The site posed a problem of mixed chemistry: a binder had to cover nonpolar side chains on neighboring helices while accommodating the charged, mostly acidic residues around them. The target was a Xanthomonas protein containing a co-chaperone DjlA N-terminal domain.

Target sequence: MESLCRSLIAAFVFLELSGDDVVDPDSAISAAEGIAAELQGASLEERTAFVRVCEQEAATSRDQRFAHFVAGLPYSTGLIDDEAKQFIQADVAS

Starting minibinder, 91 residues: GGGRSSRESRRRRLPIALYGIGLEPAVKNFLKKNPGVTIADLEAAIDKRAENMKNDLKEEFPDEDEEEVVKDFEEAIKERADALIEEFEKA

This is the structural model for those sequences.
């Protein structure tokens, strides 16, 4: 489970950090849409694992913008609701 | 295609697009958990999530113009939000 979650995080990060000469911006958005659409089939267990792994990966990052992006992925992709987001306190402010 | 802007604007496009993508599944989950809600309840839920998304984007891009970040976000979600409300009304 965790390795799959890290793989998803790596894919989103690659799309986010790639330059225009590596990935066309419209293509990056299209790829992210496809990944997020498949994620909607995730079970509660899978969603819980994704939240946990996103927070772990964010916590190990030295780049605060990167950490904020990664910690926010479960919310931005629609896997968790506002109540779950508030509980997680994905506030990565230093 | 749409216009392409500076590298900074491009960096906002993916995170903003993700929040737009995530709106529909969040609304569908809200409706599943809250059967019998009114259209006013749905609009309030969408507004609340949009406010949280905007706050996240402001925190992610603290060095960027907040008015531009908010404008880009609102443009990205408007069609999706309208479609979700329309689908609810027809249900």
């Amino acid at each position: 489970m965790e390795s799959l979650c890290r793989s998803l995080i790596a894919a989103f990060v690659f799309l986010e950090l790639s330059g225009d000469d590596v990935v066309d911006p419209d293509s990056a958005i299209s790829a992210a849409e496809g990944i997020a659409a498949e994620l909607q089939g995730a079970s509660l267990e899978e969603r819980t694992a994704f939240v946990r792994v996103c927070e772990q990966e964010a916590a190990t990052s030295r780049d605060q913008r990167f950490a904020h992006f990664v910690a926010g992925l479960p919310y931005s992709t629609g896997l968790i609701d506002d109540e779950a987001k508030q509980f997680i306190q994905a506030d990565v402010a230093s | 295609g749409g216009g392409r802007s500076s590298r900074e604007s491009r960096r906002r496009r993916l995170p903003i697009a993700l929040y737009g993508i995530g709106l529909e599944p969040a609304v569908k989950n809200f409706l599943k958990k809250n059967p019998g809600v009114t259209i006013a309840d749905l609009e309030a839920a969408i507004d609340k999530r949009a406010e949280n998304m905007k706050n996240d984007l402001k925190e992610e891009f603290p060095d960027e113009d907040e008015e531009e970040v908010v404008k880009d976000f609102e443009e990205a979600i408007k069609e999706r939000a309208d479609a979700l409300i329309e689908e609810f009304e027809k249900a």

All structures and outcomes here were model predictions, and none was checked by experiment. The binder's first helix lay across the nonpolar patch, and its second ran past target His68, Tyr75 and Asp82. Each round made one or more swaps in the best binder so far, called the template.

Round 1 swapped Arg10 to Gln in the first helix, where the arginine touched target Pro25 and formed a salt bridge with target Asp20. In silico, the swap left affinity about the same, and the template stayed. Gln10 still rested against Asp20, suggesting that the positive charge was dispensable.

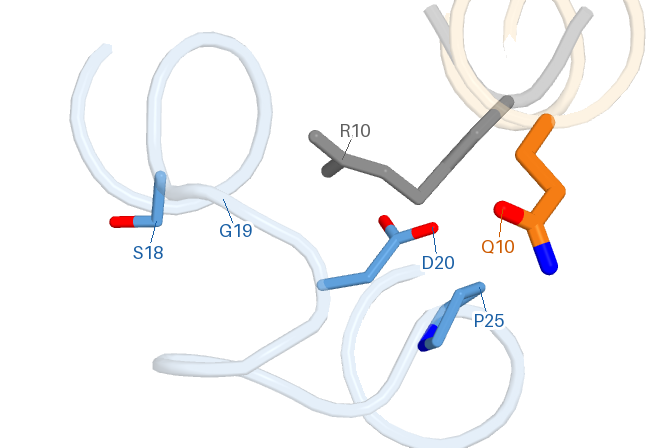
Arg10 to Gln, with the old side chain gray, the new one orange, and target residues including Asp20 and Pro25 blue. Throughout, dashed lines are the polar contacts of just the one model drawn; the discussion ignores those that don't recur across predictions.

Round 2 combined Arg10 to Glu, Ala17 to Val and Ala26 to Phe. These first-helix residues had respectively paired with target Asp20, touched target Ile29 and grazed target Gly78. Predicted binding came out weaker than for the template. The variant could not be placed reliably, so repulsion between Glu10 and Asp20, or crowding by the larger side chains, remained conjecture.

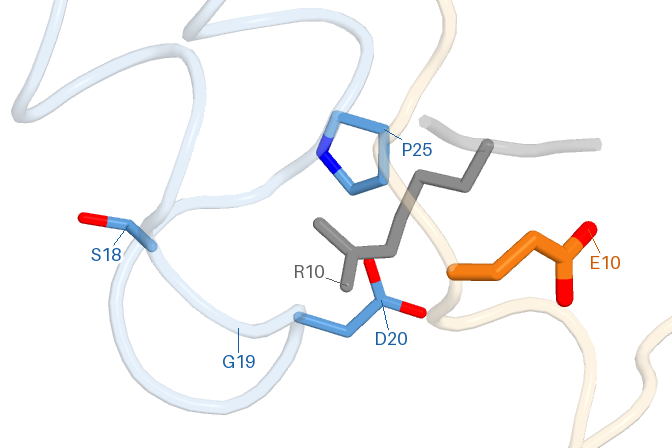
Arg10 to Glu near target Asp20 and Pro25, with the variant overlaid on the template's pose.

Round 3 swapped Arg11 to Asn, Asn52 to Pro and Glu59 to Gly. Arg11 sat near the like-charged target Arg65, while Asn52 and Glu59 hydrogen-bonded to target Asp82 and His68, respectively. The modelled interaction suffered, and no dependable binding geometry emerged. Proline and glycine may have destabilized the second helix, though neither was tested alone.

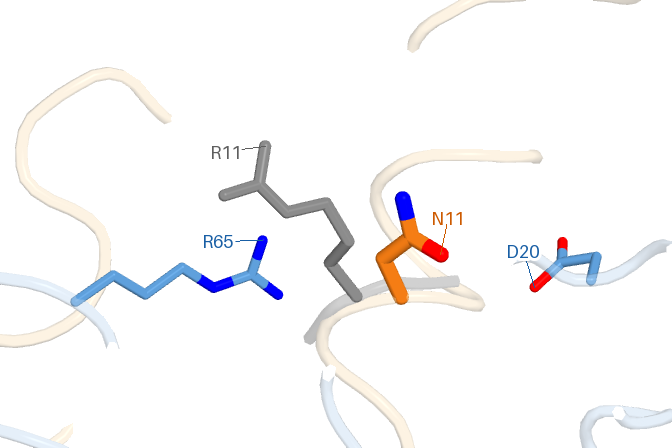
Arg11 to Asn near target Asp20 and Arg65.

Round 4 swapped Ile21 to Phe in the first helix, where the isoleucine leaned on target Glu33. In silico, this raised affinity, and the variant became the template. Phe21 kept Glu33 and reached target Ala36 and Ala37, whose small side chains probably left room for a broad ring. Binder Leu14 also gained target Ala28 and Ala32, and took over target Phe69 from binder Leu18.

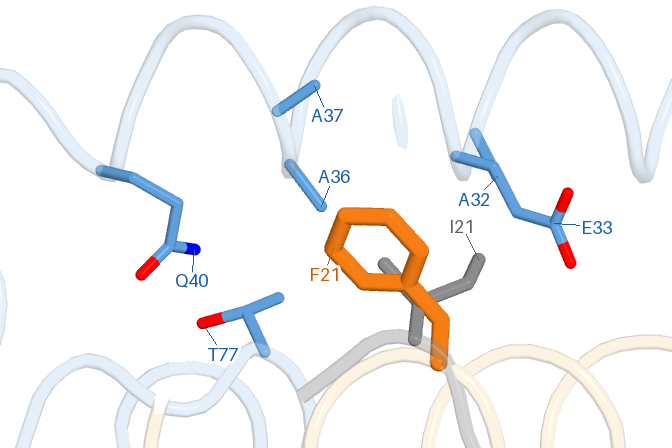
Ile21 to Phe beside target Glu33, Ala36 and Ala37.

Round 5 combined Pro25 to Val, Ala26 to Ser and Met53 to Arg. In the first helix, Pro25 touched target Gln40 and Ala26 brushed target Gly78; in the second, Met53 lay on target Tyr75. Computed binding came out stronger than for the template, and all three swaps were carried forward.

Val25 added target Gly78, and Ser26 hydrogen-bonded to target Asp81 and Asp82. Arg53 stayed against Tyr75, hydrogen-bonded to it and formed a salt bridge with Asp82. The new donors plausibly suited this acidic stretch, and removing proline may have relaxed the helix, but the credit could not be divided.

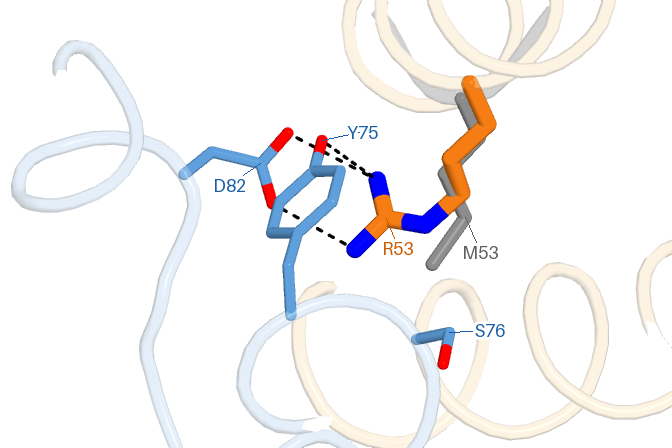
Met53 to Arg beside target Tyr75, Ser76 and Asp82.

Round 6 swapped Asp56 to Glu, Glu59 to Asp and Glu87 to Ala. Both second-helix residues touched target His68, and Asp56 also paired with target Lys85; Glu87, in the third helix, had no lasting contact. The predicted interaction benefited, making this the new template. Glu56 kept the salt bridge and lay against target Tyr75 and Lys85, Asp59 stayed on His68, and Ala87 found no partner. The longer reach of Glu56 was a plausible cause, though it was not isolated.

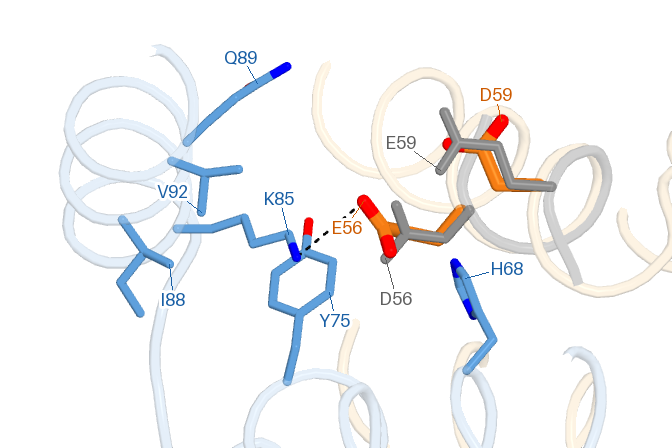
Asp56 to Glu and Glu59 to Asp near target His68, Tyr75 and Lys85.

Round 7 swapped Arg49 to Tyr in the second helix, where the arginine by now only grazed target Asp82. In silico, affinity fell sharply. Tyr49 settled against Asp82, while hydrogen bonds from binder Ser26 to target Asp81 and from binder Arg53 to target Tyr75 disappeared, as did binder Asp59's contact with target His68. The arginine may have supplied useful charge near the acidic stretch, or the ring may have displaced its neighbors.

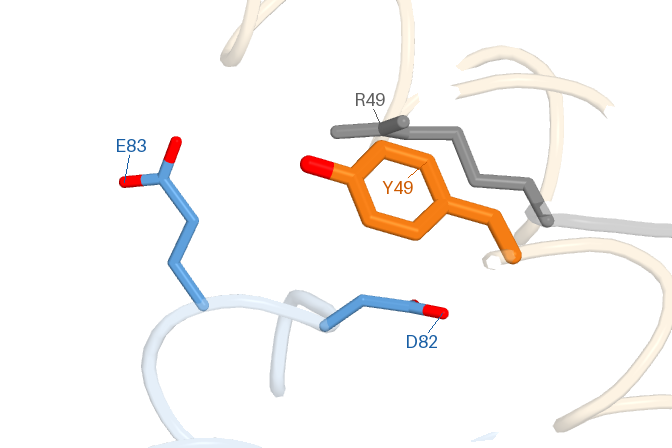
Arg49 to Tyr near target Asp82 and Glu83.

Round 8 swapped Asn52 to Phe, replacing a hydrogen-bond partner of target Asp82. Modelled binding came out weaker than for the template. Phe52 pressed against Asp82, which also lost its hydrogen bond from binder Ser26. A nonpolar ring was probably poor compensation for a carboxylate deprived of donors.

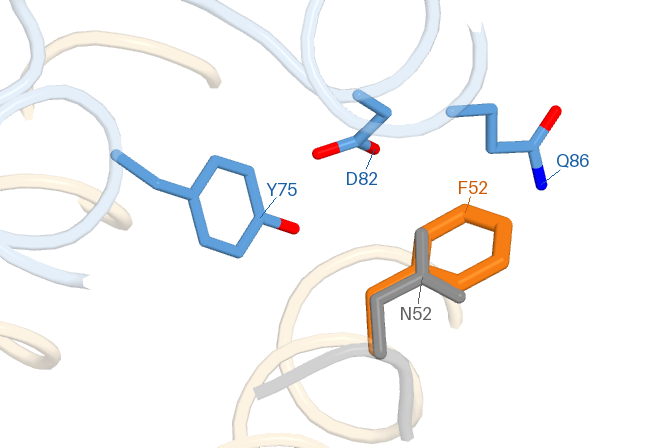
Asn52 to Phe beside target Tyr75, Asp82 and Gln86.

Round 9 combined Arg49 to Tyr, Glu60 to Gln and Asp72 to Glu. Arg49 skimmed target Asp82, Glu60 lay on target His68 and Phe69, and Asp72 had no steady partner. The predicted interaction suffered badly. Gln60 kept its contacts and hydrogen-bonded to the His68 backbone, but Tyr49 only brushed target Tyr75, and binder Arg13 lost target Asp26 and Ile29. Given round 7, Tyr49 was the likeliest cause.

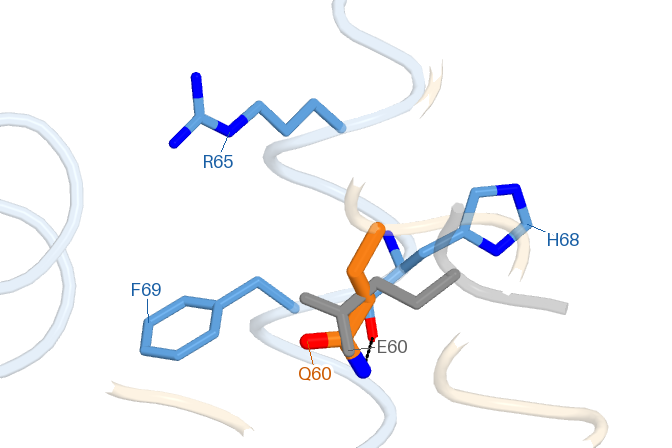
Glu60 to Gln near target Arg65, His68 and Phe69.

Round 10 made the Glu60 to Gln swap alone, at the same contact with target His68 and Phe69. In silico, affinity hardly moved, and the template stayed. Gln60 touched only His68, which binder Asp59 released. The charge at position 60 seemed unnecessary, further implicating Tyr49 in round 9.

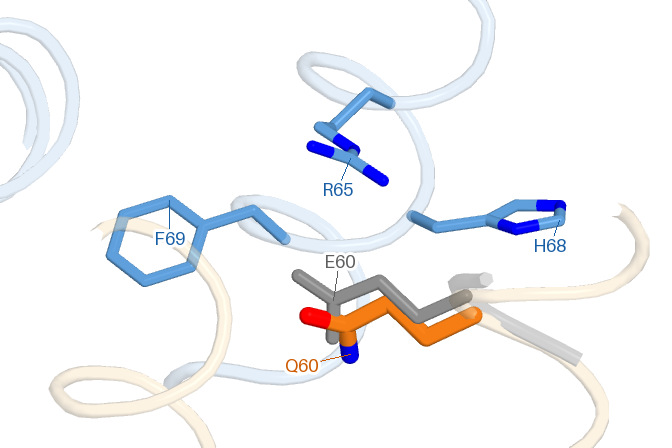
Glu60 to Gln alone, with target Arg65, His68 and Phe69.

Round 11 swapped Arg10 to His, Lys33 to Arg and Arg49 to Tyr. Arg10 and Lys33 formed salt bridges with target Asp20 and Asp81, respectively, and Arg49 just reached target Asp82. Computed binding came out far weaker than for the template. His10 hydrogen-bonded to Asp20, and Arg33 paired with target Asp81 and Glu83, but binder Ser26 and Arg53 lost their hydrogen bonds. The resemblance to round 7 again pointed to Tyr49.

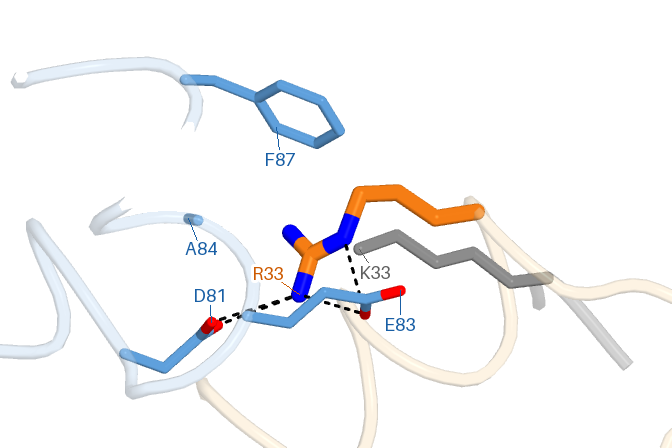
Lys33 to Arg near target Asp81 and Glu83.

Round 12 swapped only Lys33 to Arg, changing the first-helix partner of target Asp81. The modelled interaction was essentially unaffected, and lysine was retained. Arg33 held no steady contact this time, while binder Arg49 settled against target Asp82. The salt bridge to Asp81 apparently contributed little.

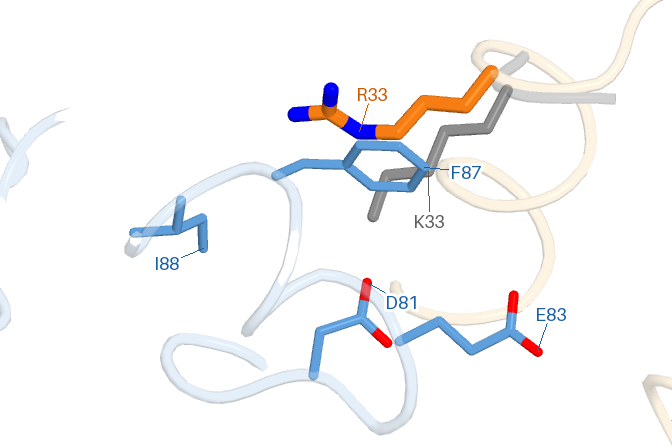
Lys33 to Arg alone, with target Asp81, Glu83 and Phe87.

Round 13 swapped Glu89 to Lys at a third-helix position with no stable target contact. In silico, the charge reversal left affinity much as it was, and it was not kept. Lys89 found no partner either, and binder Lys33 lost its bridge to target Asp81, again at no evident cost.

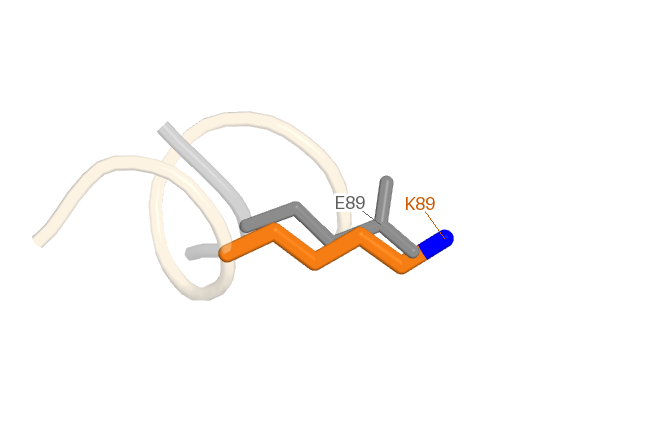
Glu89 to Lys, with no target residue close enough to draw.

Round 14 swapped Glu68 to Asp, also off the interface in the third helix. Predicted binding came out about equal to that of the template, which stayed. Asp68 likewise made no lasting contact, so the shortening probably changed little for the target.

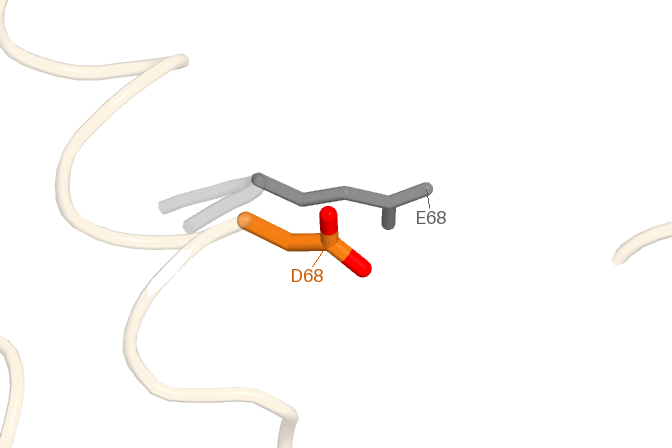
Glu68 to Asp, with no target residue in drawing range.

Round 15 combined Tyr19 to Asn, Arg49 to Asn and Asp59 to Met. Tyr19, in the first helix, lay on target Tyr75 and Ser76, Arg49 grazed target Asp82, and Asp59 touched target His68. The computed interaction suffered severely, and the binder's placement was too uncertain to assign contacts. Losing the aromatic packing or the positive charge could have been responsible, but the swaps were not separated.

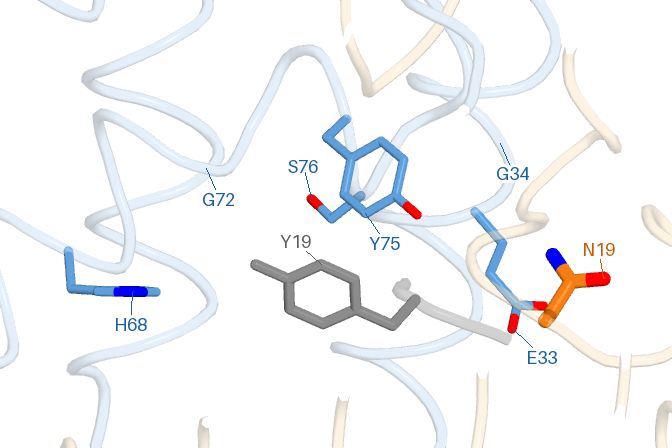
Tyr19 to Asn near target Tyr75 and Ser76, with the variant overlaid on the template's pose.

Round 16 swapped Pro15 to Ile in the first helix, where the proline rested on target Glu16 and Phe69. In silico, this lowered affinity. Ile15 kept only Phe69, and binder Leu14 lost target Ala32 and Phe69, although binder Arg11 gained a salt bridge with Glu16. The compact proline may have helped seat Leu14 in the nonpolar patch.

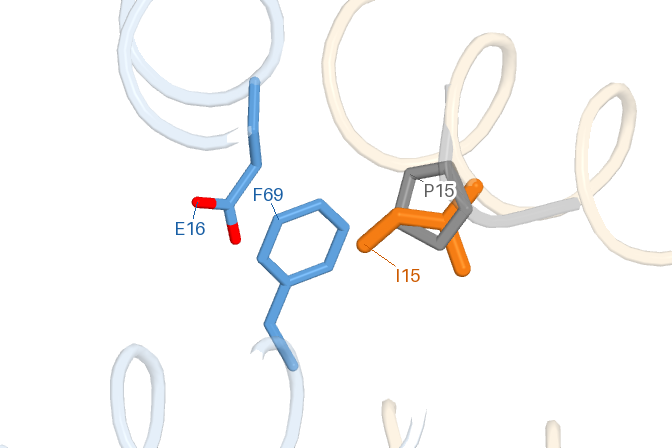
Pro15 to Ile beside target Glu16 and Phe69.

The best design overall was the template from round 6, predicted to bind far better than the start and modelled with a confident interface. It carried Ile21 to Phe, Pro25 to Val, Ala26 to Ser, Met53 to Arg, Asp56 to Glu, Glu59 to Asp and Glu87 to Ala.

Final sequence: GGGRSSRESRRRRLPIALYGFGLEVSVKNFLKKNPGVTIADLEAAIDKRAENRKNELKDEFPDEDEEEVVKDFEEAIKERADALIEAFEKA

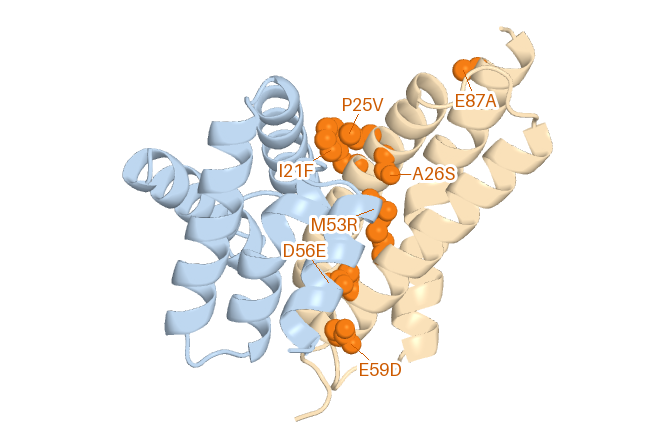
The final complex, with the target pale blue, the binder pale orange and side chains that differ from the start as orange spheres.

The predictions favored a nonpolar face on the binder's first helix: Leu14, Pro15, Leu18 and Tyr19 over the target surface around Phe12, Ala32, Phe69 and Tyr75, plus an aromatic ring at position 21 against target Ala36 and Ala37. Around target Asp81 and Asp82, they favored hydrogen-bond donors and positive charge, supplied by binder Ser26, Arg49, Asn52 and Arg53, with binder Glu56 reaching target Lys85. Ser26, Arg53 and Glu56 were supported only as parts of combined swaps.

The models tolerated glutamine at binder positions 10 and 60, arginine at 33, and the third-helix swaps at 68 and 89. They disfavored aromatic rings at 49 or 52 beside target Asp82, and isoleucine in place of binder Pro15.